# A nanobody against an Actinomycetes GH12 glycosyl hydrolase domain

The binder covers a set of strands and adjoining loops on a GH12 family glycosyl hydrolase domain-containing protein from Actinomycetes, a surface that mixes aromatic, acidic and small residues. Nothing here is measured: every structure and effect is a prediction.

Target: TNWQWSGQSNSVKSYSSIILGWHWGWQRPNTELPVRLSANRSIPTTWSYEVTGSGTMNVAYDLWLHNESNPGASSGPSDEIMIWPYKSGGAGPAGTLQANVNIGGGNWDLYRGWIDAGNGTGWNVFSFVRTSNTTSVNFNLRDFTGNLVNRGWLSSNKYLSSVQAGTEVFTGNGQLNTHSYWVDVQ

Starting nanobody: QVQLQESGGGLVQAGGSLRLSCAAAGRAVSELNMGWFRQAPGKEREFVGTMDSSGTEIYYADSVKGRFIISRDNAKNTVYLQMNSLKPEDTAVYYCAAAVAHHGFGGFFNYWGQGTQVTVSS

Numbering runs sequentially along each chain, not by an antibody scheme. Each mutant is built on and compared with the baseline, the best design so far.

## CDR3 and its neighbors

Computed for N110Q: much weaker binding. The binder's Asn110 hydrogen-bonds to the target's Ala117, Gly118, Asn119 and Thr121. Glutamine keeps the amide, yet the mutant has no reliable pose, so the extra methylene may not fit this loop.

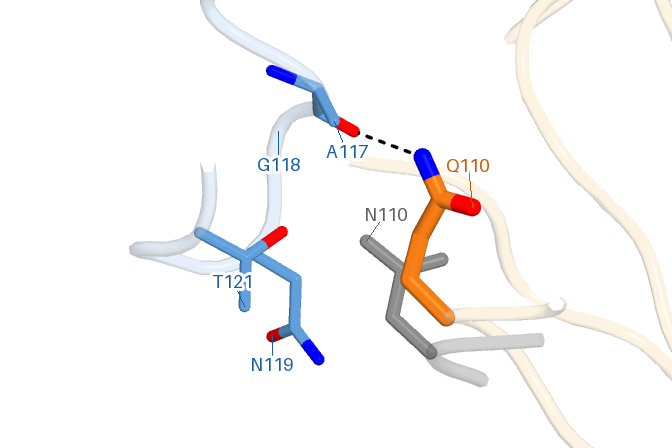
N110Q beside target Ala117, Gly118, Asn119 and Thr121, with the old side chain gray, the new one orange and target residues blue. Only one of the repeated predictions is pictured each time, with dashes for its possible hydrogen bonds; only those that persist from model to model count as bonds in the text.

Our calculations indicate that N33I with F105Y strongly disfavors complex formation. Binder Asn33 rests on target Trp24, while binder Phe105 nestles among target Tyr15, Ala60, Asp62 and Gln164. The added hydroxyl may crowd that pocket, but the placement is uncertain and either substitution could be responsible.

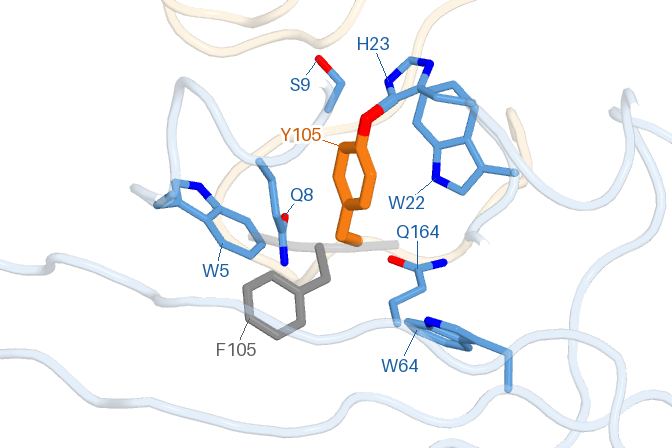
F105Y with target Trp22, His23, Trp64 and Gln164.

If the binder is given F105H and F108L, it is predicted to bind worse. Its Phe108 lies against target Trp22, Pro77 and Trp123. Both phenylalanines give way to smaller side chains, plausibly sacrificing hydrophobic contact, though no dependable pose emerges.

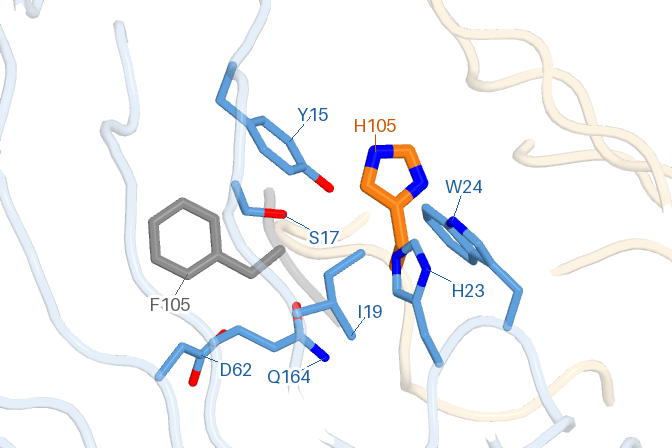
F105H, laid onto the earlier pose, with target Tyr15, Trp24, Asp62 and Gln164.

With E57S and N110Y, predicted binding deteriorates relative to the baseline. Binder Glu57 only grazes target Tyr15 and Ser16, so the bulky ring replacing the hydrogen-bonded Asn110 is the likelier cause. The model cannot place this mutant with confidence.

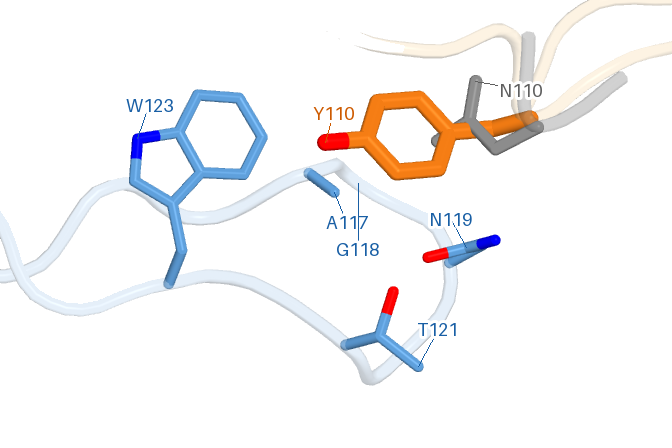
N110Y with target Ala117, Gly118, Asn119, Thr121 and Trp123.

Modeled next is G104K with Y111R, which appears to impair binding severely. The backbone of binder Gly104 hydrogen-bonds to target Tyr15 and Glu168, and binder Tyr111 leans on target Asn119. The pose becomes unreliable, perhaps because a long cationic chain fits poorly at one or both sites.

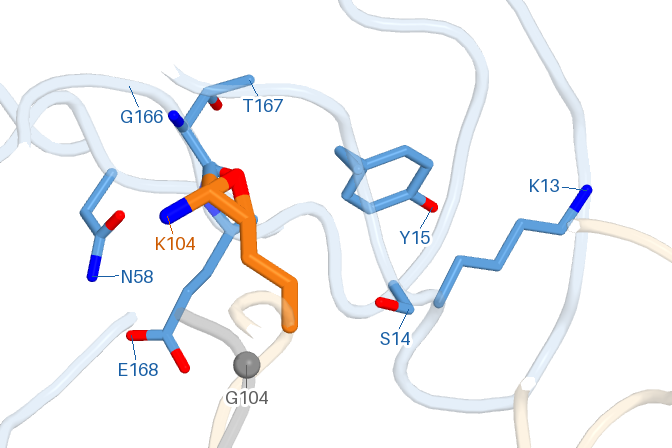
G104K with target Tyr15, Gly166, Thr167 and Glu168.

Given Y111F, the mutant is expected to fall short of the baseline in binding. It loses only the hydroxyl, the likely donor to the backbone of target Asn119. That bond probably matters, although the new contacts are unresolved.

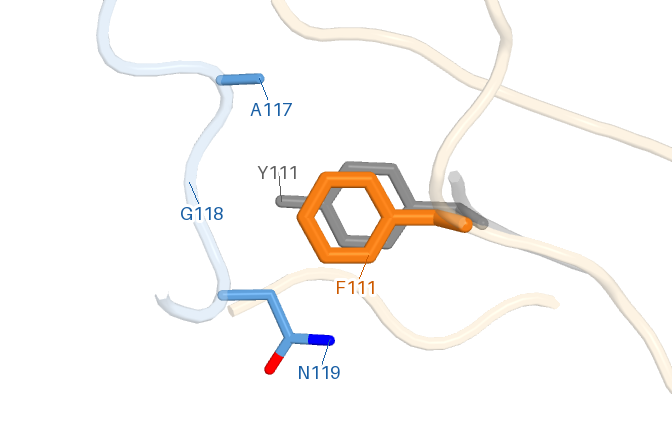
Y111F with target Ala117, Gly118 and Asn119.

## CDR2 and the contacts around target Trp24

Computed for E57T: essentially unaltered binding. Threonine brushes target Tyr15 much as glutamate does, suggesting that the charge at this peripheral site matters little. The baseline keeps Glu57.

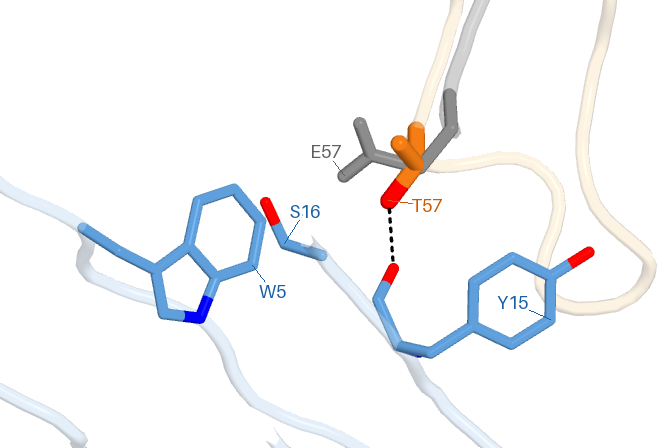
E57T with target Trp5, Tyr15 and Ser16.

Our calculations indicate that G107A with N110H strongly disfavors the complex. Binder Gly107 makes a main-chain hydrogen bond with target Trp24, and even a methyl might disturb it. Histidine also enlarges position 110, and without a credible pose the two effects cannot be separated.

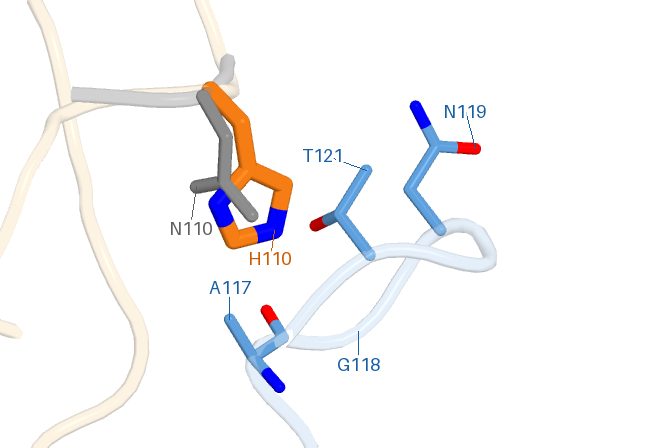
N110H with target Ala117, Gly118, Asn119 and Thr121.

With T50I and G107R, the binder is expected to bind worse. Both original residues touch target Trp24, and both replacements are larger. Crowding is a reasonable guess, but the mutant's placement is doubtful.

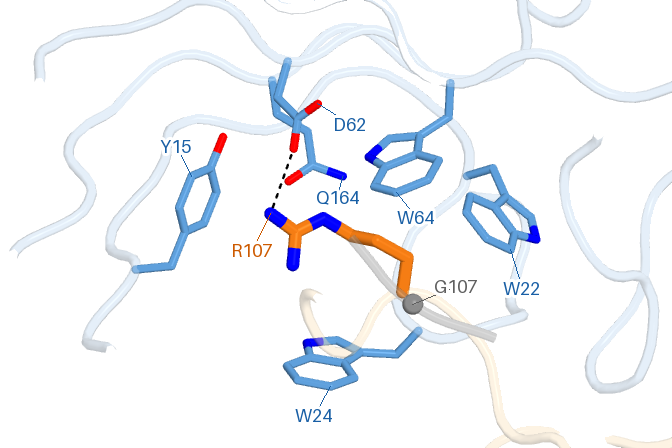
G107R with target Tyr15, Trp22, Trp24 and Asp62.

For F109E, predicted binding deteriorates sharply. Binder Phe109 sets its ring against target Trp24 and forms a main-chain hydrogen bond with target Ala73. No firm pose remains, presumably because a carboxylate cannot replace that aromatic contact.

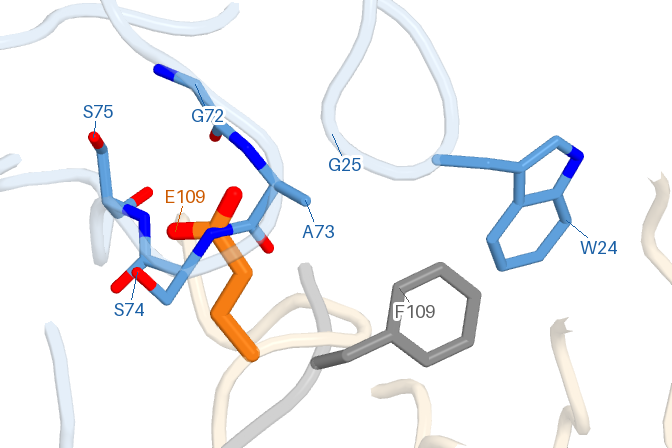
F109E, laid onto the earlier pose, with target Trp24, Gly25 and Ala73.

Modeled here is S54H, which appears to leave binding unaffected. Binder Ser54 skims target Lys13 and Ser14, whereas histidine finds no lasting partner. Binder His103 gains contact with target Phe170 without evident benefit, and the substitution is not kept.

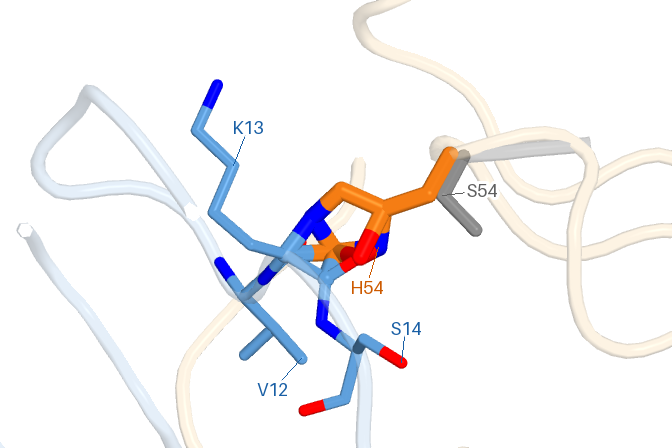
S54H with target Val12, Lys13 and Ser14.

Given F109I, the mutant is expected to bind far less well than the baseline. Isoleucine is hydrophobic, yet the pose is again uncertain. This suggests that the site beside target Trp24 prefers a flat ring to a branched chain.

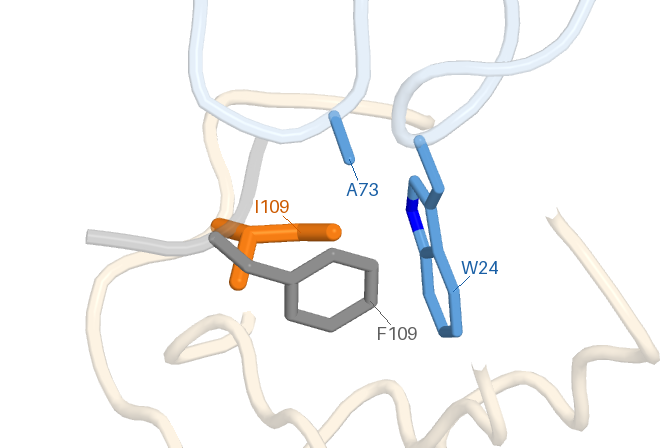
F109I with target Trp24 and Ala73.

## CDR3 across the target's strands and loops

Computed for D52T with V100R: tighter binding. Binder Val100 has no stable partner, but arginine hydrogen-bonds to the backbone of target Asp116 and lies against target Ala117. Position 52 loses a faint contact with target Ser14, while binder Thr50 and Phe105 shed some packing. Arginine's reach may explain the gain, though it is not tested alone. Both substitutions enter the baseline.

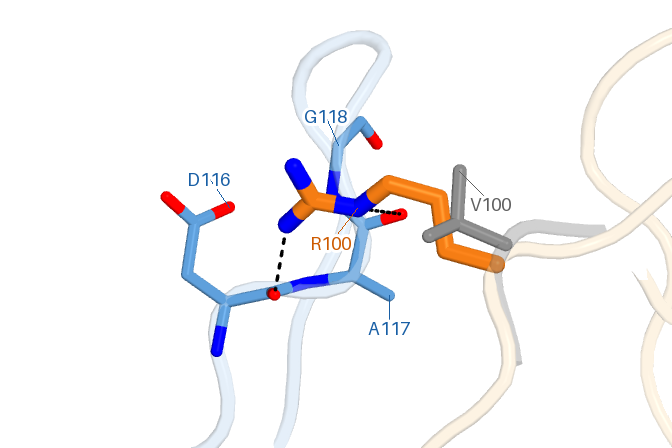
V100R with target Asp116, Ala117 and Gly118.

Our calculations indicate that H103R favors complex formation. In this baseline, binder His103 only grazes target Glu80 and Glu168. Arginine forms salt bridges with both and touches target Met82, so a long cation seems to suit this acidic patch. Binder His102 gains contacts with target Trp64 and Glu80, while binder Gly104 loses its bond to Glu168. Arg103 is carried forward.

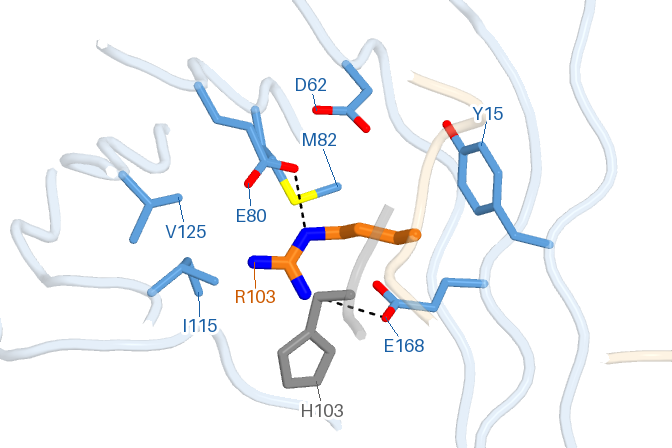
H103R with target Glu80, Met82, Ile115 and Glu168.

If the binder is given Y59L and F109L, it is predicted to bind worse. Leu59 lightly contacts target Ile19, His23 and Trp24, where tyrosine has no steady partner. Leu109 meets target Trp24 but lacks the main-chain bond to target Ala73. The pose shifts, and binder Arg100 and His102 lose contacts. A preference for phenylalanine at 109 would fit, though Y59L may contribute.

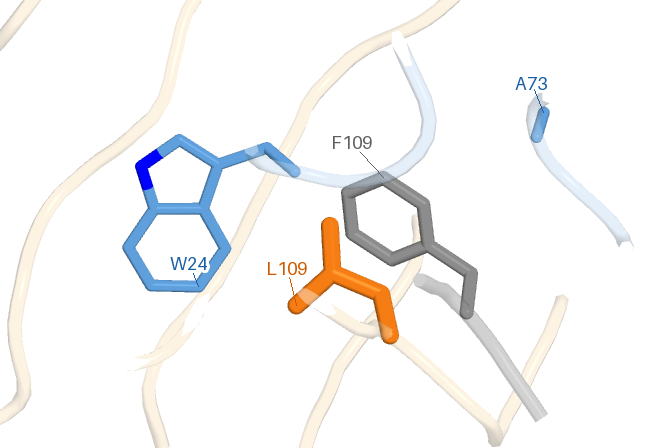
F109L with target Trp24 and Ala73.

With N33D and N110G, predicted binding improves, and both join the baseline. Binder Asp33 touches target Trp24, which Asn33 no longer does at this stage. Gly110 gives up the side-chain hydrogen bonds but keeps the backbone bond to target Asn119. The binder shifts, gaining contacts with target Tyr15, His23 and Ala73, while its Arg100 and His102 lose hydrogen bonds. Since Gln, Tyr and His at 110 all occur in poorer mutants, space may matter more there than side-chain bonding, but neither substitution is isolated.

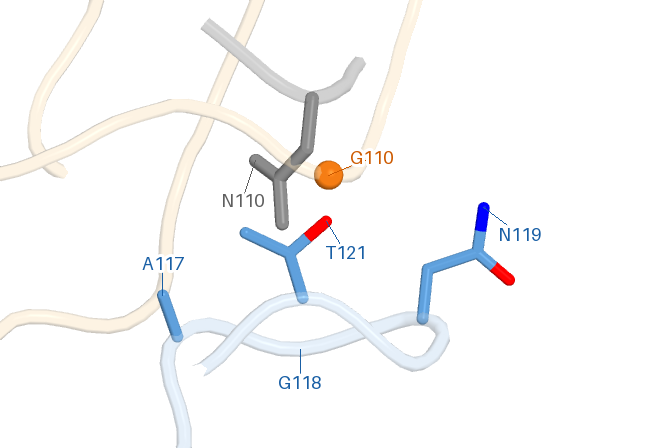
N110G with target Ala117, Gly118, Asn119 and Thr121.

Modeled here is G104H, which appears to impair binding greatly. Binder Gly104 now bonds to target Glu168 through its backbone, and histidine yields no trustworthy pose. As in the lysine mutant, there may be no room for a side chain, or the loop may need glycine's flexibility.

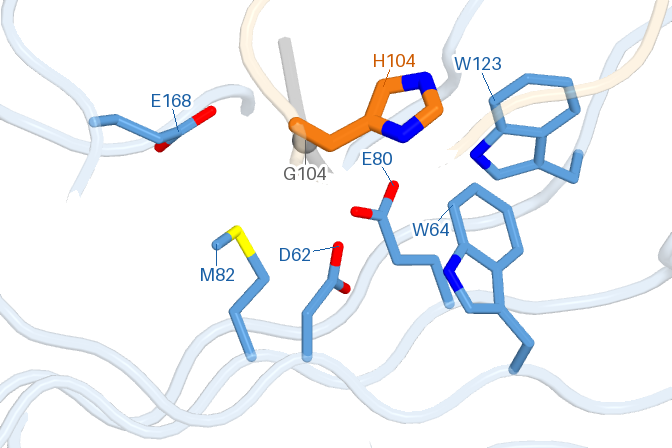
G104H with target Asp62, Trp64, Glu80 and Glu168.

## The whole interface

The best design carries N33D, D52T, V100R, H103R and N110G. It is predicted to bind far better than the starting nanobody, with a confidently modeled interface.

Final nanobody: QVQLQESGGGLVQAGGSLRLSCAAAGRAVSELDMGWFRQAPGKEREFVGTMTSSGTEIYYADSVKGRFIISRDNAKNTVYLQMNSLKPEDTAVYYCAAARAHRGFGGFFGYWGQGTQVTVSS

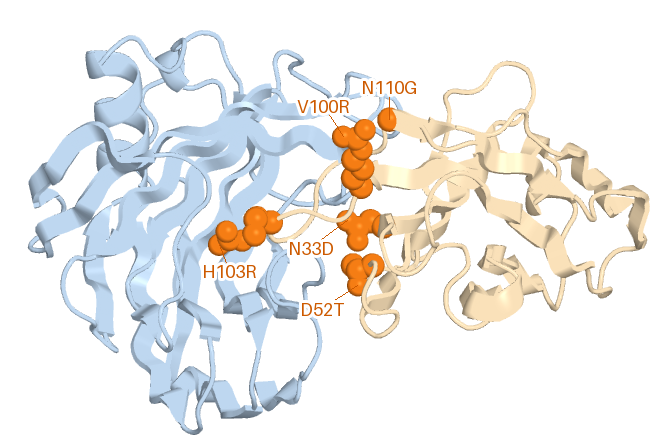
The final complex, with the target pale blue, the binder pale orange and side chains that differ from the start as orange spheres.

The predictions favor a binder whose CDR3 keeps an aromatic core: Phe105 among target Tyr15, Ala60 and Met82, Phe108 by target Trp22 and Pro77, and Phe109 against target Trp24. Binder Tyr111 does best with its hydroxyl, which can reach the backbone of target Asn119.

They also favor long cations facing the target's acids. In the final model, binder Arg100 forms a salt bridge with target Asp116, and binder Arg103 with target Glu168. The best design has glycine at 104, 107 and 110, along with Asp33 and Thr52, although the separate contributions of the paired substitutions remain unknown. Binder positions 54 and 57 tolerate the single substitutions tried.

The models argue against adding side chains at 104 or 107, exceeding asparagine's size at 110, and replacing the aromatic rings with aliphatic or charged groups.